Q: The target is a DUF4304 domain-containing protein from Herbaspirillum.

Target sequence: MIEKTKFKKIFGEVFSGSGFAKKGQRWLLPGKDAIVVVNLQKSDFAEKFYVNIGIWLRALGESEFPQENHCQIQVRLGSLFAEHVSLIDKACSLELAEQSDIDELLTILRERLVPFCRLSLTLEGLRQHAEAKLFVGALIFKQARDLLEIA

Starting binder sequence: DEADRLFDFLALLERNEEAYAALKGNPVYNKYRRLKQKLGADSYEALKKELSPEEIEELRRILAERGIEIIQ

Predicted structure:
Amino acid sequence: MIEKTKFKKIFGEVFSGSGFAKKGQRWLLPGKDAIVVVNLQKSDFAEKFYVNIGIWLRALGESEFPQENHCQIQVRLGSLFAEHVSLIDKACSLELAEQSDIDELLTILRERLVPFCRLSLTLEGLRQHAEAKLFVGALIFKQARDLLEIA
Amino acid sequence: DEADRLFDFLALLERNEEAYAALKGNPVYNKYRRLKQKLGADSYEALKKELSPEEIEELRRILAERGIEIIQ
Repeated sequence: MIEKTKFKKIFGEVFSGSGFAKKGQRWLLPGKDAIVVVNLQKSDFAEKFYVNIGIWLRALGESEFPQENHCQIQVRLGSLFAEHVSLIDKACSLELAEQSDIDELLTILRERLVPFCRLSLTLEGLRQHAEAKLFVGALIFKQARDLLEIA
Repeated sequence: DEADRLFDFLALLERNEEAYAALKGNPVYNKYRRLKQKLGADSYEALKKELSPEEIEELRRILAERGIEIIQ
């Protein structure tokens, strides 16, 4: 069990320490071709969080602080790293999470998610992600699919 | 699976006021909302049993009319 405020703080420190700018419950990483947005979404039905990632393609519109659900590419952390989905779900469930679960989540964020976000800042990096099938199951706007040449 | 992804992203899009307004009037979307509330947040398998393949495809069409797709 962990308090909501403590979870948010520990989670956010990963991104603040990795060069993301905080805006409310969003952490943003601006780049050459894209802005990456990481968001914590509180469940309406349980004491748990969802980790959402949005990628705003600058060629498709101007925005300085996009919301993740306005981004042309949207994916949840558990979908992005499906081999870790059970751990991610447990670590983000405030009543169930143990400290070891949270420590493993932070490792995934630092070692997997942050590098993913950095590579997502250019069209070339995004195309590499697409070729590696990392966007399977992601929500994408047609204009972004066309720009990235995703089949 | 694809239906689970769709339901997750419908929940995300509901938080956008313009997107919600576009979805709110559709009878299948309204049925989805009622079922989700009745069955709870983690009942996507139950939602798939209560929504026909035709109804799920209608939700996809609503998003597709806005140019929004799920990568397969």

All structures and binding outcomes here are computed predictions, not measurements.

True or false: E69S/I70K in the binder strengthens predicted binding.

A: False; predicted binding gets much weaker. In the binder's strand, E69 pairs its backbone with target I140 and forms a salt bridge with target R145, while I70 rests against target G137. Serine gives up the negative charge, and lysine puts a positive one at a nonpolar contact. Either could hurt, but the mutant has no reliable pose to show which. The starting design remains the baseline.

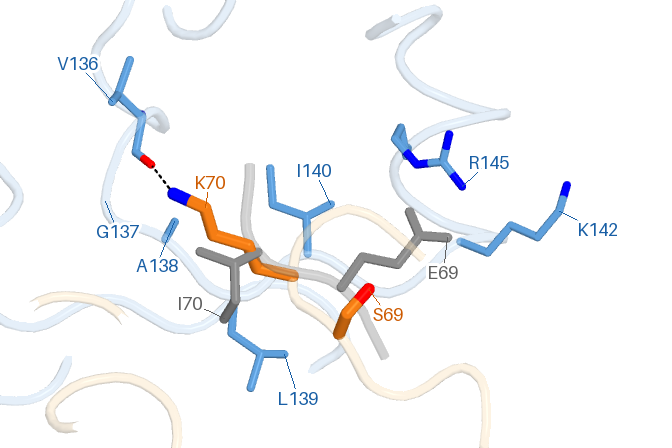
E69S/I70K near target G137, I140 and R145, with old side chains gray, new ones orange and target residues blue. Each close-up shows one of several predicted models, with close polar atoms joined by dashes; the description keeps to bonds found in a majority of the models.

Q: Does F9Y/N16T leave the binder better or worse than the baseline?

A: Worse, by prediction. F9, in the binder's first helix, lies against target L139, and N16, in the following loop, hydrogen-bonds to target H70. Tyrosine adds a hydroxyl at a greasy contact, and threonine may be too short to reach the histidine. The mutant's placement is uncertain, so both explanations are inferences.

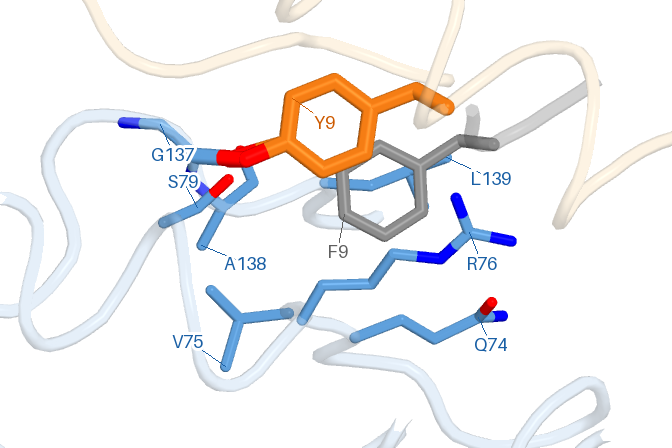
F9Y near target Q74, V75 and L139.

Q: Does D8Y/E69W gain or lose affinity?

A: It is predicted to lose affinity. The binder's D8 and E69 form salt bridges with target R76 and R145, respectively. No dependable pose emerges, but bulky, neutral aromatics cannot supply the charge that complements those arginines.

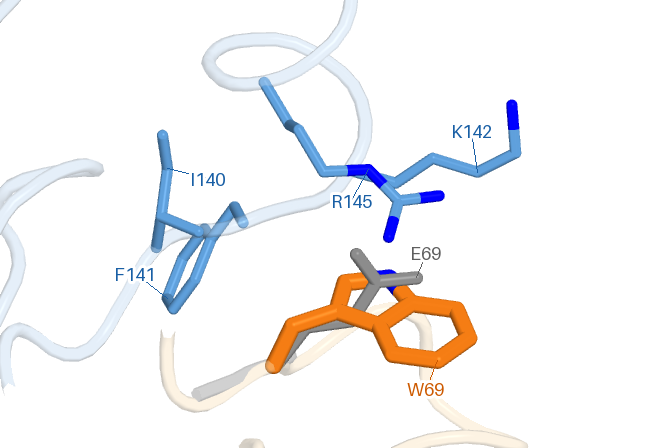
E69W near target I140, K142 and R145.

Q: Is it correct to say that R5L/E69R outperforms the baseline?

A: No, it is expected to underperform badly. Binder R5, in the first helix, normally touches target G137, and leucine shortens it and removes its charge. E69R turns the partner of target R145 positive. Repulsion is plausible, though the complex is too uncertain to confirm it.

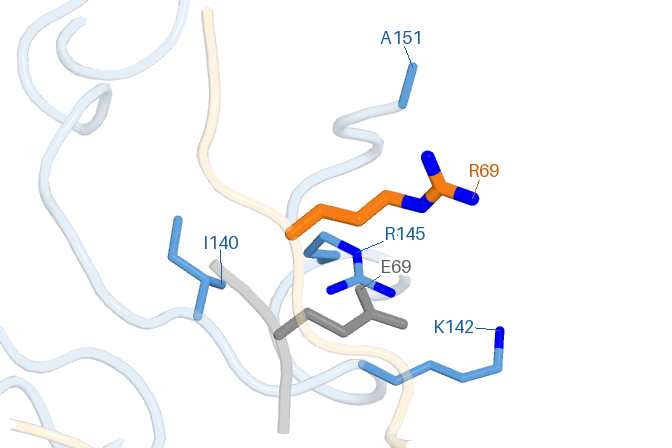
E69R near target K142 and R145.

Q: What consequence does D8A/R15Q have for binding?

A: Modelled binding becomes weaker. Alanine cannot keep binder D8's salt bridge with target R76, and glutamine shortens the side chain with which binder R15 meets target Q41. Both lie on the first helix, and without a trustworthy pose their effects cannot be separated.

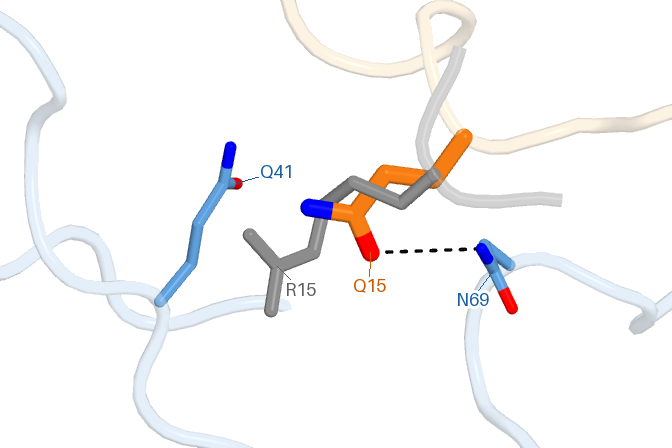
R15Q near target Q41 and N69.

Q: Does E14I/I71V weaken binding?

A: Yes, according to the prediction. E14, on the binder's first helix, has no persistent target contact. Binder I71 nestles against target F135, V136 and I140, and its backbone hydrogen-bonds to G137 and A138. Valine is only a methyl group smaller. The mutant is not placed with confidence, and the contacts leave the loss unexplained.

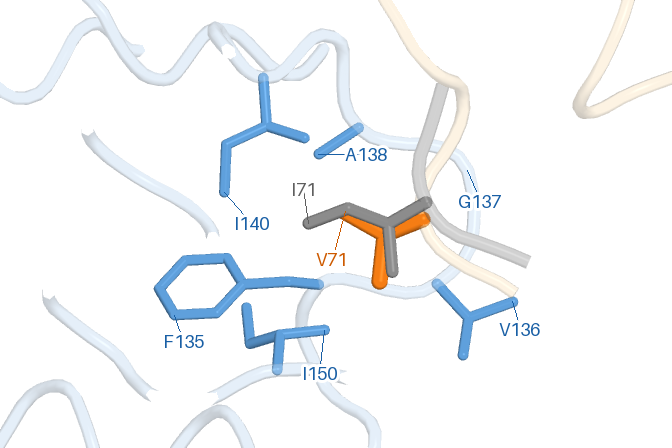
I71V near target F135, V136 and I140.

Q: True or false: R5F/G67A strengthens binding.

A: False; computed binding gets far weaker, with no convincing pose. Phenylalanine puts a rigid ring where binder R5 meets target G137. Binder G67, just before the strand, makes a backbone hydrogen bond with target K142. Glycine adopts backbone angles that other residues find costly, so alanine may strain this loop.

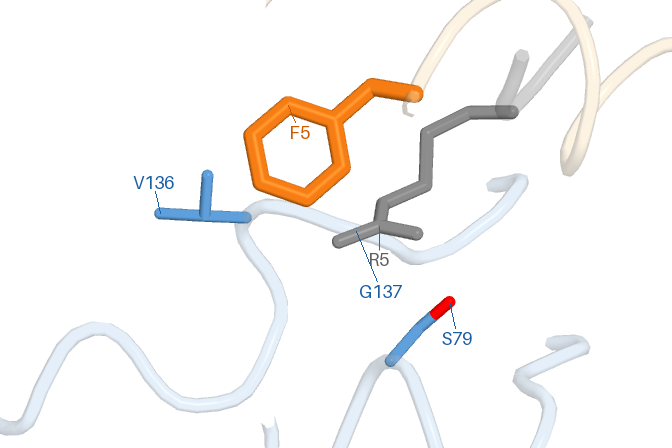
R5F near target S79 and G137.

Q: Does G67L/E69D bind better or worse than the baseline?

A: Much worse, the prediction says, and its position on the target is unresolved. Leucine replaces the flexible glycine that bonds to target K142. Aspartate keeps the binder's negative charge but has less reach toward target R145. Either change could unsettle the strand pairing.

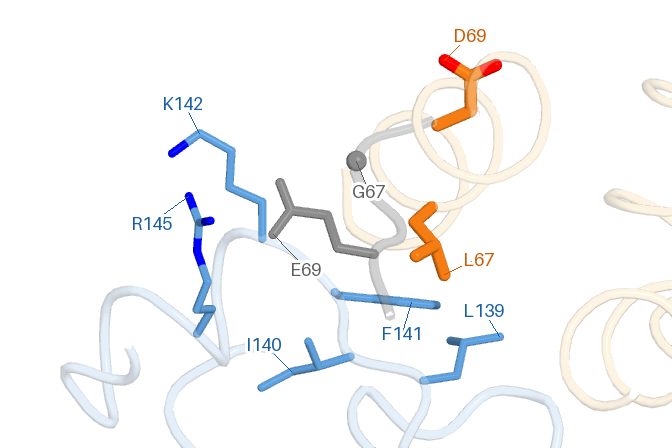
G67L/E69D laid onto the earlier design's pose, near target I140, K142 and R145.

Q: Does A11D/I71V gain or lose affinity?

A: It gains a great deal of predicted affinity and becomes the baseline. A11, on the binder's first helix, has no lasting contact, whereas D11 hydrogen-bonds to target Q41 and forms a salt bridge with target R76. It also sits near the like-charged target D44, which now pairs with binder R15. V71 keeps the isoleucine's packing and backbone bonds. The new polar network is the likelier source of the gain, since I71V also appears in a weaker mutant, but neither substitution is tested alone.

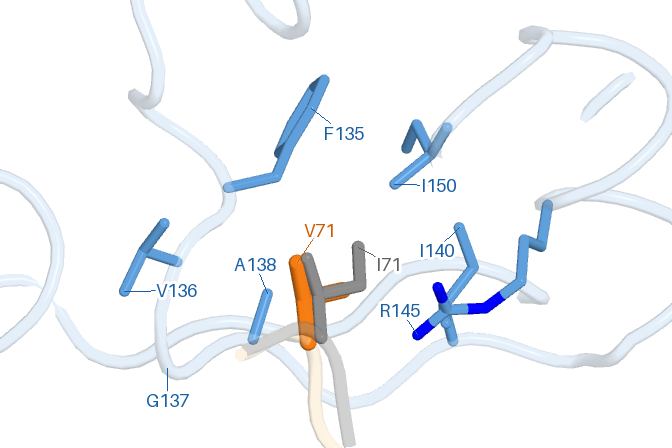
I71V near target F135, V136, G137, A138 and I140.

Q: Is it correct that A41N/G67D outperforms this new baseline?

A: No, it underperforms in the prediction. The binder's loop residue A41 sits against target F45, which the more polar asparagine only grazes. D67 keeps the backbone bond to target K142 and adds packing against it, so glycine is not essential for that bond. The cost may lie in the looser F45 contact or in loop strain.

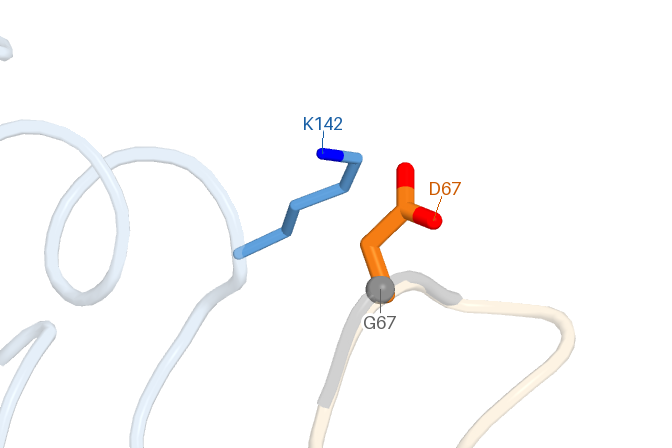
G67D beside target K142.

Q: What consequence does D11G/V71I have?

A: Predicted binding becomes much weaker. Glycine loses binder D11's bonds to target Q41 and R76, and it tends to destabilize helices. Binder F9 also slips off target Q74 and V75, and the backbone bond to target N69 passes from binder L12 to R15. I71 keeps the valine's contacts and also reaches target I150, so losing the aspartate is the more probable cause.

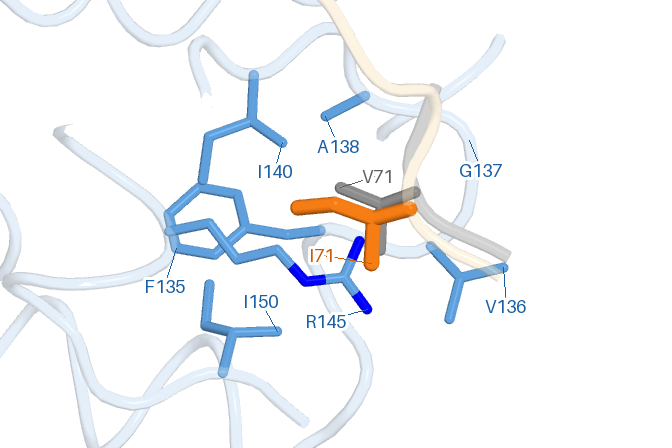
V71I near target F135, V136, I140 and I150.

Q: Does F9I/L12Q weaken binding?

A: Yes, by a wide computed margin. In the baseline, the ring of binder F9 spans target Q74, V75, G137, A138 and L139, but isoleucine retains only L139. Binder L12 lies against target N52 and makes a backbone hydrogen bond to N69, while glutamine gives up both and leans on target R76. Binder R5 also loses a hydrogen bond to target S79. This face of the helix seems to need nonpolar bulk.

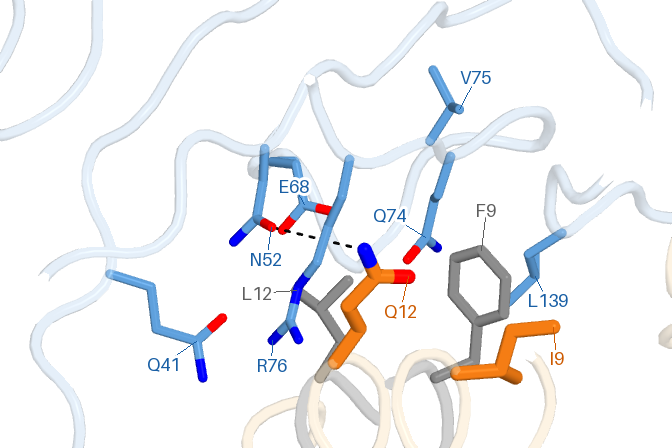
F9I/L12Q near target N52, Q74, V75, R76 and L139.

Q: True or false: A41M/I70M strengthens binding.

A: False; modelled binding drops sharply. Binder M41 hardly meets target F45, and M70 exchanges isoleucine's contact with target G137 for a glancing one with A138. Binder R5's bond to target S79 disappears, and new packing of binder D42 on target Y50 and binder V71 on target A138 does not compensate. Methionine may suit the strand less well than a β-branched residue does.

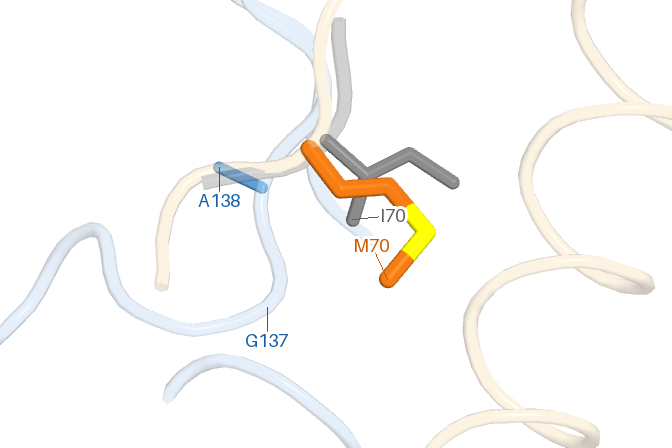
I70M near target G137 and A138.

Q: Does L39I/A41S bind better or worse than the baseline?

A: Better, by prediction, and it becomes the baseline. Position 39, in the binder's third helix, has no steady target contact with either side chain. S41 only brushes target F45, but neighboring binder D42 now packs against that ring. The loop may settle more favorably, though neither substitution can be credited alone. Asparagine, methionine and serine all loosen position 41's contact with F45, so that loosening cannot by itself explain the outcomes.

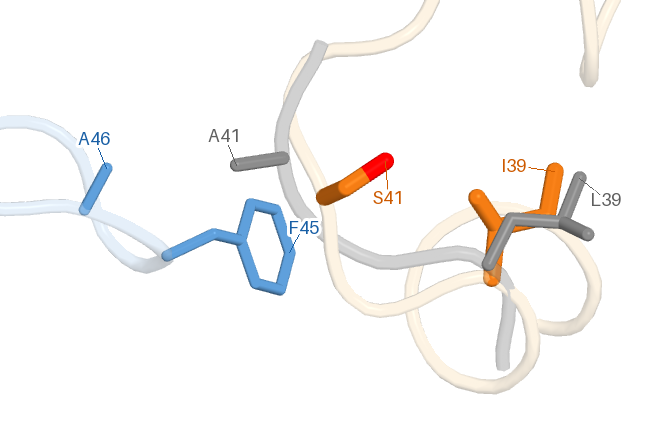
L39I/A41S near target F45 and A46.

Q: Does R5A/Y44F gain or lose affinity?

A: It is expected to lose affinity. Alanine scarcely reaches target G137, where binder R5 packs, and binder F9 loses its contact there too. In the binder's fourth helix, removing Y44's hydroxyl ends a faint contact with target R76. Binder D42 gains packing on target Y50, but the thinner coverage of G137 may matter more.

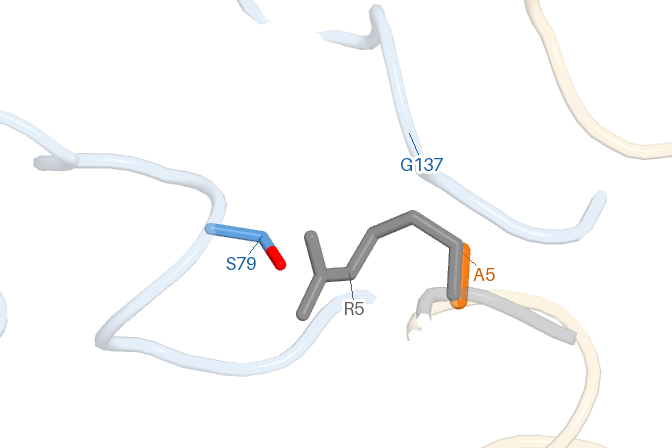
R5A near target S79 and G137.

Q: Is it correct that L12F/I70K outperforms the baseline?

A: No, it is predicted to fall far short, and no credible pose is found. Phenylalanine may crowd the space that binder L12 fills beside target N52. Lysine again replaces the nonpolar binder I70 against target G137. Both mutants carrying I70K fare very poorly, though each has another substitution.

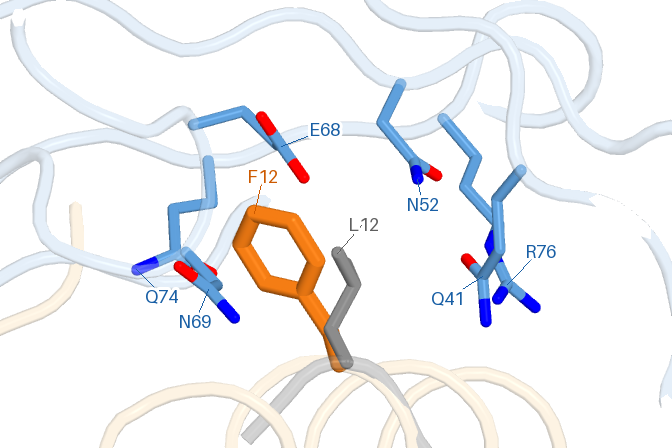
L12F laid onto the earlier design's pose, near target Q41, N52 and N69.

Q: Which design comes out best overall?

A: The one carrying A11D/L39I/A41S/I71V. It is predicted to bind far better than the starting design, and its interface is modelled with confidence.

Final binder sequence: DEADRLFDFLDLLERNEEAYAALKGNPVYNKYRRLKQKIGSDSYEALKKELSPEEIEELRRILAERGIEIVQ

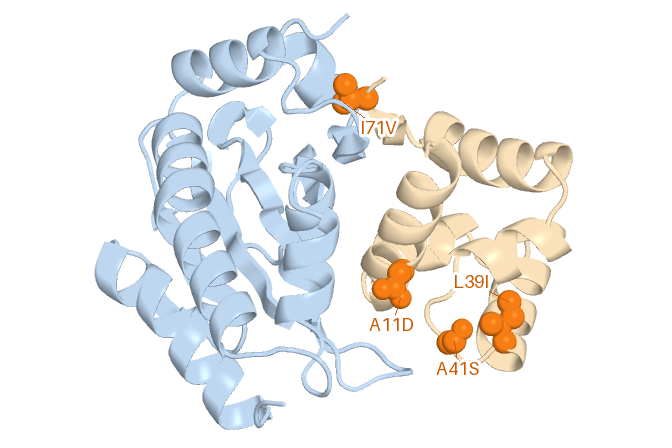
The final complex, with the target pale blue, the binder pale orange and side chains that differ from the start as orange spheres.

Q: What does this target want from a binder?

A: The predictions favor a binder strand whose backbone pairs with the target from G137 to K142. Along it, nonpolar I68 covers target L139 and F141, glutamate at 69 reaches target R145, and branched I70 meets target G137. Valine at 71 fits against target F135, V136 and I140. Glycine is favored at 67, leading into the strand.

On the binder's first helix, they favor phenylalanine at 9 and leucine at 12 for packing, with R5 covering target G137. Aspartates at 8 and 11 engage target R76, with D11 also bonding to target Q41. Binder R15 pairs with target D44, and binder N16 bonds to target N69 and H70. Near target F45, a small residue at binder position 41 is preferred, with binder D42 against the ring and hydrogen-bonded to target S43 and Y50.

The predictions disfavor removing the acids that face the target's arginines, placing positive charge at 69 or 70, enlarging 41 or 67, and reshaping 5, 9 or 12. Because every mutant pairs two substitutions, these single-position preferences remain inferences.